Scientist: The target is the ascorbate-specific PTS system EIIA component from Micrococcales.

Target sequence: MIHDILTPDRISVAESLTWEEAIRHAAAPLVADGSVLETYVDRVVQSVQEPDGTYMDLGFGVTLAHARPEAGALTTSLSILTLRQPTLLADAPDHPLSTVLFLAAADATSHQDALRELAAVLMDPQKRDVLTGASQAEDIIALFEAP

Starting binder: SRKVTLEEREELIKELSKMRKAYYKAAAAKRKDGSAKGEVKRLHKEIVKYAKKEILVLADELEQVKESDTEEGDEIFLALANMALIGLEGEDLQ

Backbone model:
Amino acid sequence: MIHDILTPDRISVAESLTWEEAIRHAAAPLVADGSVLETYVDRVVQSVQEPDGTYMDLGFGVTLAHARPEAGALTTSLSILTLRQPTLLADAPDHPLSTVLFLAAADATSHQDALRELAAVLMDPQKRDVLTGASQAEDIIALFEAP
Amino acid sequence: SRKVTLEEREELIKELSKMRKAYYKAAAAKRKDGSAKGEVKRLHKEIVKYAKKEILVLADELEQVKESDTEEGDEIFLALANMALIGLEGEDLQ
């Protein structure tokens, strides 16, 4: 599923951003092509700022930035941003952020499928290193193709 | 996963965050000097039971993860627990 929605223009690397800038930068291609509304991105940022909003931190420097589809997820989509200089999710000292996985799931089935595919990558140390290591877009997309 | 209200989802996030913080501390103590083994075992079961009870995405995968003596293994377990919670949908309430 992810290999069909994840394209090179949705994968980016930046040098240094705040946590909010990183989320918005990751989301920008999805807003531009109409996959998500700006309200969806705003809701994600707001959720991070709410109590316990750092639950989106999966460890390994990875944040899974998401909101409910009613906030403006029009098409199931994923974008990925890697930061060369880590930042802190919600400015929280114990939540380092160097990889944003920005997920919009338009329905429950695609949501669950995306989570299972992302989990499989995160559980595999070699695949996790490719995901988080500022790799080329083609190598990141290949993580989600069937062998 | 099941649909929940936004208030129910916030409460579930709060409860998992408490269990995660407790697990993280107990697991670190276990790795350091073997203390807190019983607390790690209890919290591991509680987190799995919670995920199964609340019908979270990845609850079956989480149940299959064994207790670990490594930081990486403990982080994988907690990552799966958070991803299971992320799979919940909430409804907007007035």
């Amino acid at each position: 599923m992810i290999h069909d929605i994840l394209t090179p223009d949705r994968i980016s690397v930046a040098e240094s951003l705040t946590w909010e800038e990183a989320i918005r930068h990751a989301a920008a291609p999805l807003v531009a092509d109409g996959s998500v509304l700006e309200t969806y991105v705003d809701r994600v940022v707001q959720s991070v700022q709410e109590p316990d909003g750092t639950y989106m931190d999966l460890g390994f420097g990875v944040t899974l930035a998401h909101a409910r589809p009613e906030a403006g997820a029009l098409t199931t989509s994923l974008s990925i941003l890697t930061l060369r200089q880590p930042t802190l999710l919600a400015d929280a000292p114990d939540h380092p952020l160097s990889t944003v996985l920005f997920l919009a799931a338009a329905d429950a089935t695609s949501h669950q499928d995306a989570l299972r595919e992302l989990a499989a990558v995160l559980m595999d140390p070699q695949k996790r290193d490719v995901l988080t290591g500022a790799s080329q877009a083609e190598d990141i997309i290949a993580l989600f193709e069937a062998p | 996963s099941r649909k929940v209200t936004l208030e129910e989802r916030e409460e579930l996030i709060k409860e998992l965050s408490k269990m995660r913080k407790a697990y993280y501390k107990a697991a670190a103590a276990k790795r350091k000097d073997g203390s807190a083994k019983g607390e790690v075992k209890r919290l591991h079961k509680e987190i799995v039971k919670y995920a199964k009870k609340e019908i979270l995405v990845l609850a079956d995968e989480l149940e299959q993860v064994k207790e670990s003596d490594t930081e990486e293994g403990d982080e994988i377990f907690l990552a799966l627990a958070n991803m299971a919670l992320i799979g919940l949908e909430g409804e907007d309430l007035q």

Colleague: All the structures and outcomes here are computed predictions, untested by experiment.

Scientist: What does G87K do, in the binder's fourth helix?

Colleague: It makes a far poorer predicted binder. The glycine lies just against target H111 and L115. Lysine also brushes target A108 and Q112, but binder L6, I13 and D92 lose their contacts. A long side chain probably crowds this spot and shifts the binder.

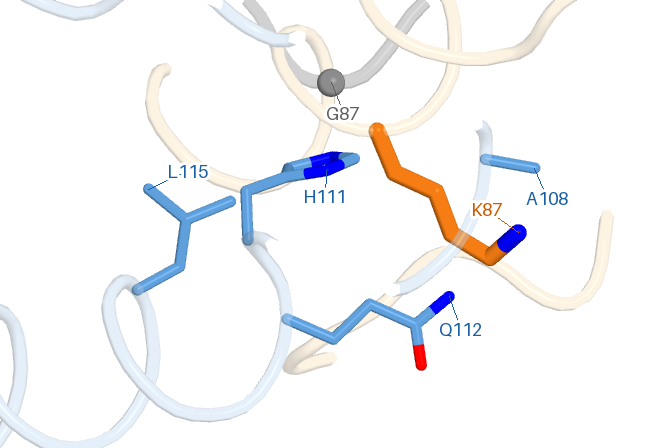
G87K beside target A108, H111, Q112 and L115, with the old residue gray, the new one orange and target residues blue. Dashes in these pictures mark polar contacts in a single prediction; the description keeps to bonds found in a majority of the models.

Scientist: And L6E, in the first helix?

Colleague: The design ranks better and becomes the parent sequence. Leucine rests against target R68, whereas glutamate has no lasting partner. Binder V57 gains contact with target R116 and E89 a backbone hydrogen bond with target R68, while binder E61 and D92 lose salt bridges. These mixed changes don't clearly explain the gain.

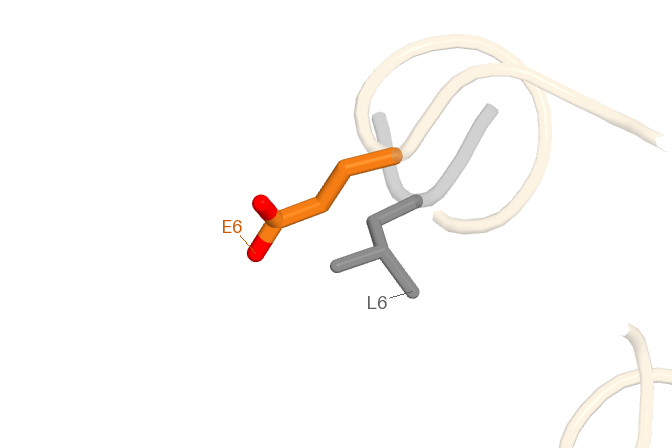
L6E, with the old binder laid onto the new pose and no target residue near enough to draw.

Scientist: What about I76L, in the fourth helix?

Colleague: The modelled interaction gets stronger, so this edit is kept too. Isoleucine touches target F60, and leucine extends that contact to L122 and M123. Branching farther from the backbone may help it cover this hydrophobic patch.

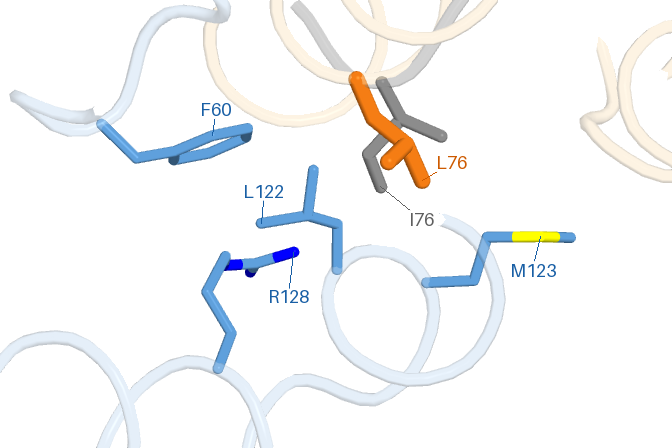
I76L with target F60, L122, M123 and R128.

Scientist: Suppose that helix takes E72R and I86V together?

Colleague: The pair ranks far worse, with no reliable bound arrangement predicted. In the parent sequence, binder E72 forms a salt bridge with target R128, and I86 nestles among target Y55, L64, H66 and L115. Charge reversal or a smaller hydrophobic side chain could each hurt, and this round cannot separate them.

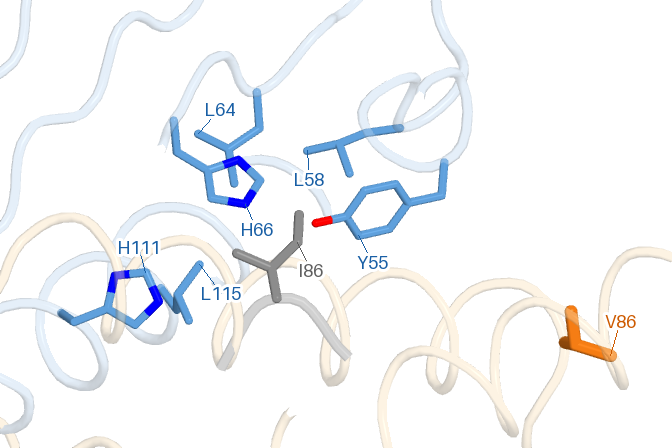
I86V laid onto the earlier design's pose, with target Y55, L58, L64, H66, H111 and L115.

Scientist: How does E89D fare, farther along the helix?

Colleague: It gives a poorer predicted binder. Aspartate keeps the hydrogen bonds to target Y55 and H66, but leans against H66 instead of Y55, and binder V57 loses target R116. The shorter side chain may need a less favorable fit to make the same bonds.

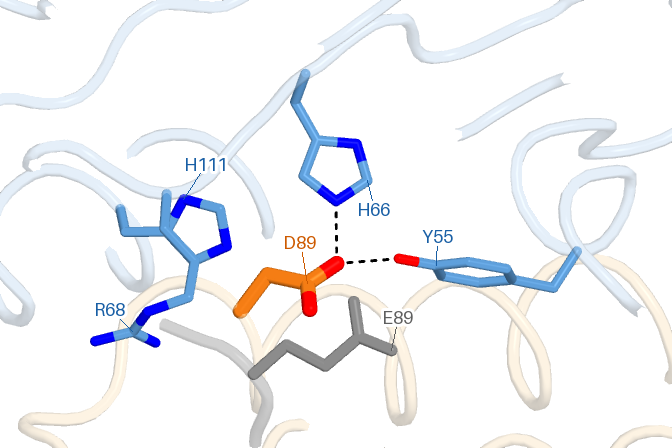
E89D with target Y55, H66, R68 and H111.

Scientist: What happens with E72R alone?

Colleague: The modelled interaction gets far weaker, again without a dependable pose. Arginine replaces the salt bridge to target R128 with a positive charge that probably repels it. That is enough to account for the earlier pair's result, leaving the effect of I86V unknown.

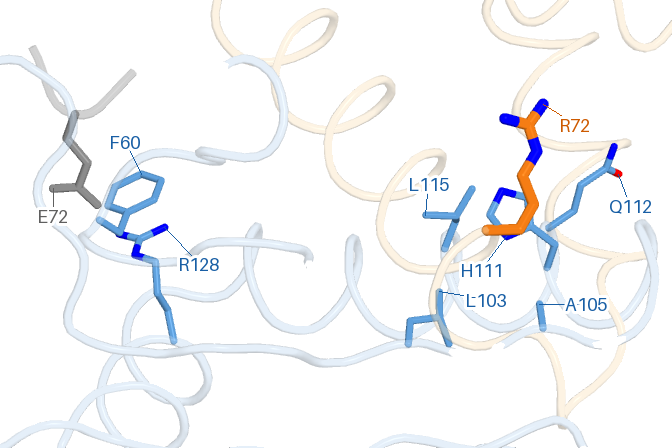
E72R laid onto the earlier design's pose, with target residues including F60 and R128.

Scientist: Next is H44K in the second helix, with D92E in the final loop.

Colleague: This is a better predicted binder, and both edits join the parent sequence. Neither residue at 44 holds a target contact, and either acid at 92 only grazes target A108. Elsewhere, binder E10 gains a salt bridge to target R68 and N82 settles against target Y55, while binder E89 loses its backbone bond with R68. The benefit seems indirect, and neither edit can be credited alone.

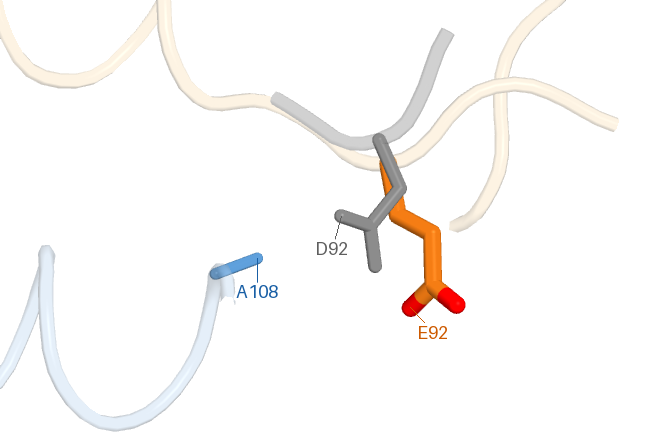
D92E beside target A108.

Scientist: What does E72Q do?

Colleague: It ranks about the same, so the parent sequence stays. Glutamine trades the salt bridge for a hydrogen bond to target R128, while binder E89 loses some contact with target Y55 and H66. A neutral polar partner for R128 appears sufficient.

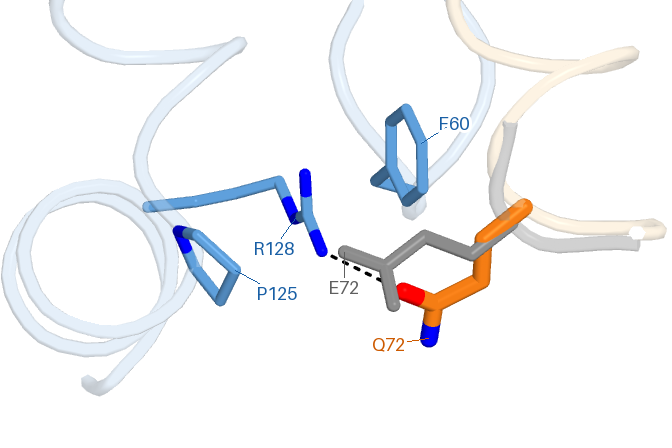
E72Q with target F60, P125 and R128.

Scientist: And E61A, in the third helix, combined with I86T?

Colleague: Together they make the modelled interaction far weaker. Position 61 moves from target M123 to L115. Threonine at 86 keeps target Y55 but loses L64, H66, L115 and the backbone bond with H111, and binder E89 loses its hydrogen bonds to Y55 and H66. A small polar residue plausibly fills that pocket badly, though E61A may contribute.

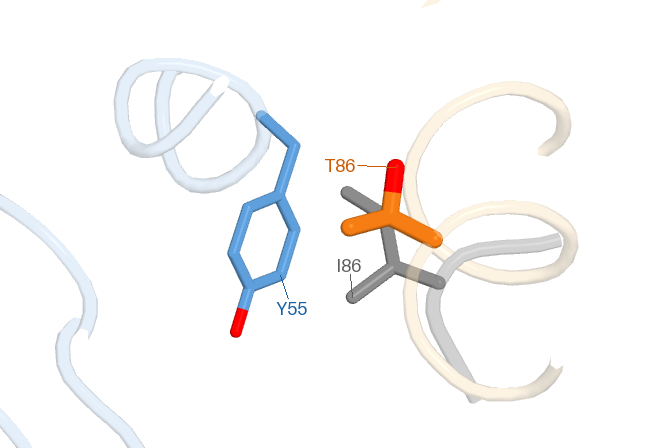
I86T with target Y55, the old binder laid onto the new pose.

Scientist: How about E72L?

Colleague: That is a far poorer predicted binder, with no trustworthy placement on the target. Leucine can form neither a salt bridge nor a side-chain hydrogen bond with target R128. Taken with arginine and glutamine, this suggests that position 72 needs a hydrogen-bond acceptor.

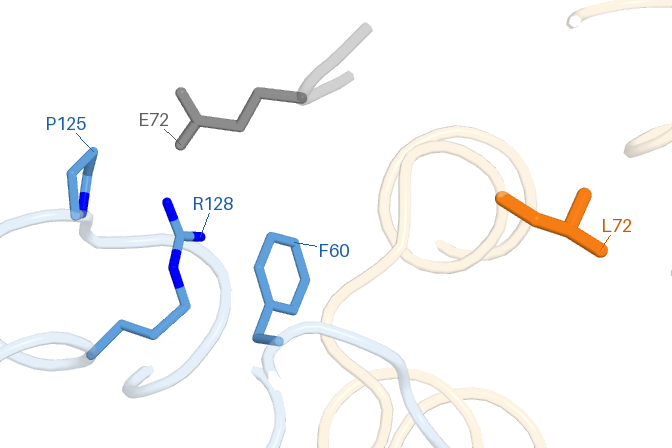
E72L laid onto the earlier design's pose, with target F60, P125 and R128.

Scientist: What comes of Y24A, in the first helix?

Colleague: The modelled interaction is essentially unchanged, and the edit isn't kept. Tyrosine lies against target H95, which alanine no longer holds, and binder E89 shifts its packing from target Y55 to H66. The H95 contact looks dispensable.

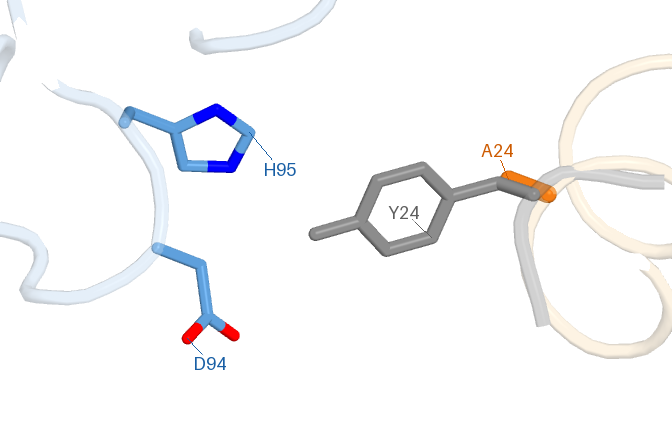
Y24A with target D94 and H95.

Scientist: And V57A with L58D, in the loop before the third helix?

Colleague: The design ranks far worse. Binder V57 and L58 cover target Q112, R116 and A119. Alanine merely skims Q112, and aspartate finds no stable partner, despite the nearby arginine. Binder G87 and E89 gain backbone bonds, but E10 loses its salt bridge. Lost hydrophobic packing is a likely cause, though either edit could be responsible.

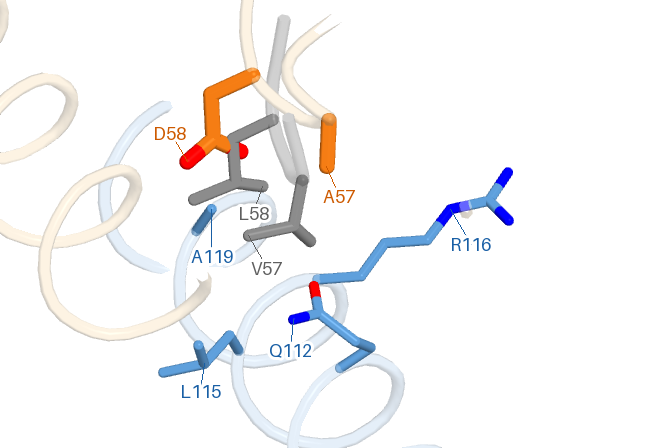
V57A and L58D with target Q112, L115, R116 and A119.

Scientist: What if L76I restores the isoleucine?

Colleague: It ranks about level, and leucine stays. Isoleucine loses target L122 but now touches M123 as well as F60. Binder E89 also leaves target Y55 and H66 for a salt bridge with R68. Leucine's earlier advantage may therefore depend on the rest of the sequence.

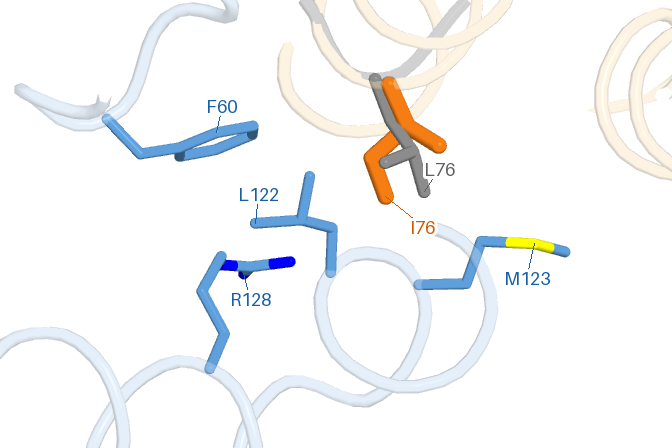
L76I with target F60, L122, M123 and R128.

Scientist: What does the binder's L58V do?

Colleague: It is a comparable predicted binder, so the parent sequence stands. Leucine presses against target R116 and A119, while valine only lightly meets L115 and A119. Binder V57 gains contact with target L115, which may compensate.

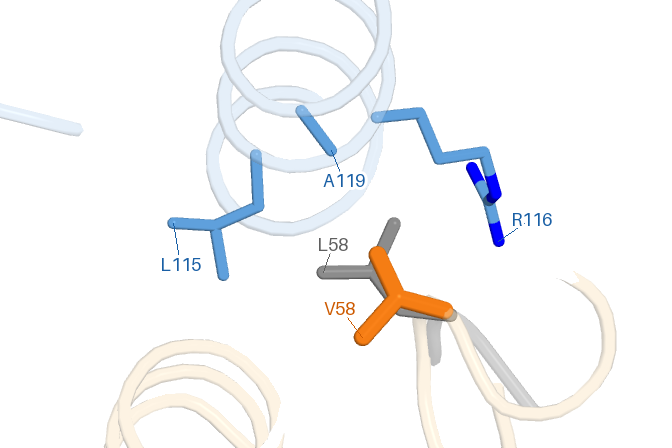
L58V with target L115, R116 and A119.

Scientist: And L85F with I86M, in the fourth helix?

Colleague: The modelled interaction gets weaker. Phenylalanine at 85 sits against target Y55, as leucine does. Methionine at 86 gains target M56 but gives up L115. Binder E10 loses its salt bridge, and E89 its packing on target Y55 and its bond to H66. The larger or longer side chains may disturb the fit, but their effects aren't separated.

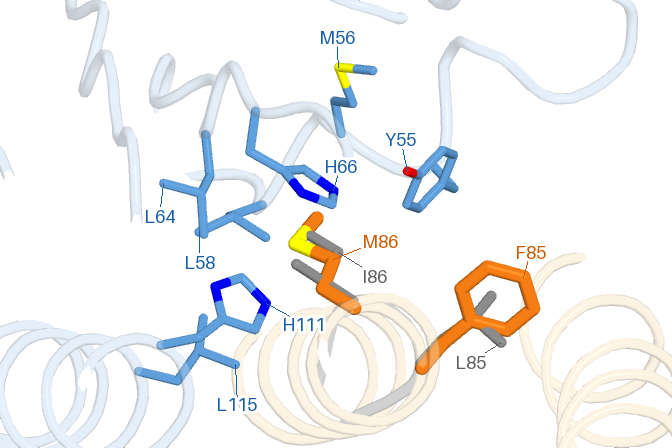
L85F and I86M with target Y55, M56, L58, L64, H66, H111 and L115.

Scientist: Which design comes out best overall?

Colleague: The one carrying L6E, H44K, I76L and D92E. It is a far better predicted binder than the start, with a confidently modelled interface.

Final binder: SRKVTEEEREELIKELSKMRKAYYKAAAAKRKDGSAKGEVKRLKKEIVKYAKKEILVLADELEQVKESDTEEGDELFLALANMALIGLEGEELQ

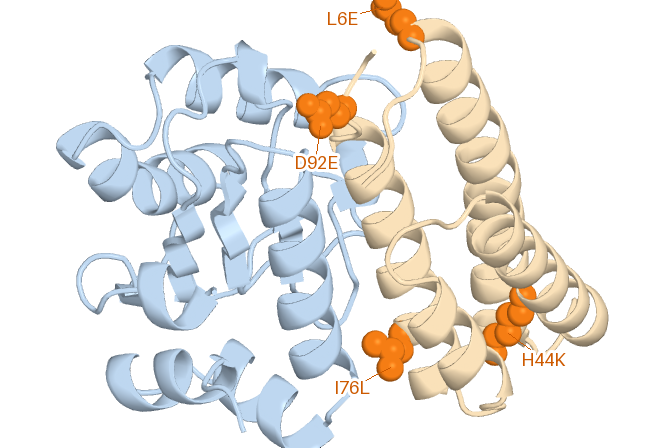
The final complex, with the target pale blue, the binder pale orange and side chains that differ from the start as orange spheres.

Scientist: So what does this target want from a binder?

Colleague: The predictions favor a hydrophobic face along the fourth helix. Leucine or isoleucine at binder 76 covers target F60 and M123, and I86 fits among target Y55, L64, H66 and L115. Binder A79, L80 and M83 fill the stretch between, though no edit probes them. In the loop, hydrophobic residues at binder 57 and 58 appear to suit the surface around target Q112, R116 and A119.

Polar contacts flank that face. The predictions favor glutamate or glutamine at binder 72, facing target R128, and glutamate over aspartate at 89, facing target Y55 and H66. Glutamate is preferred to leucine at binder 6, and K44 with E92 helps as a pair, without clear direct contacts.

They disfavor arginine or leucine at binder 72 and lysine in place of G87. Replacing I86, or making the 57–58 loop smaller and charged, also looks risky, although that evidence comes only from paired edits.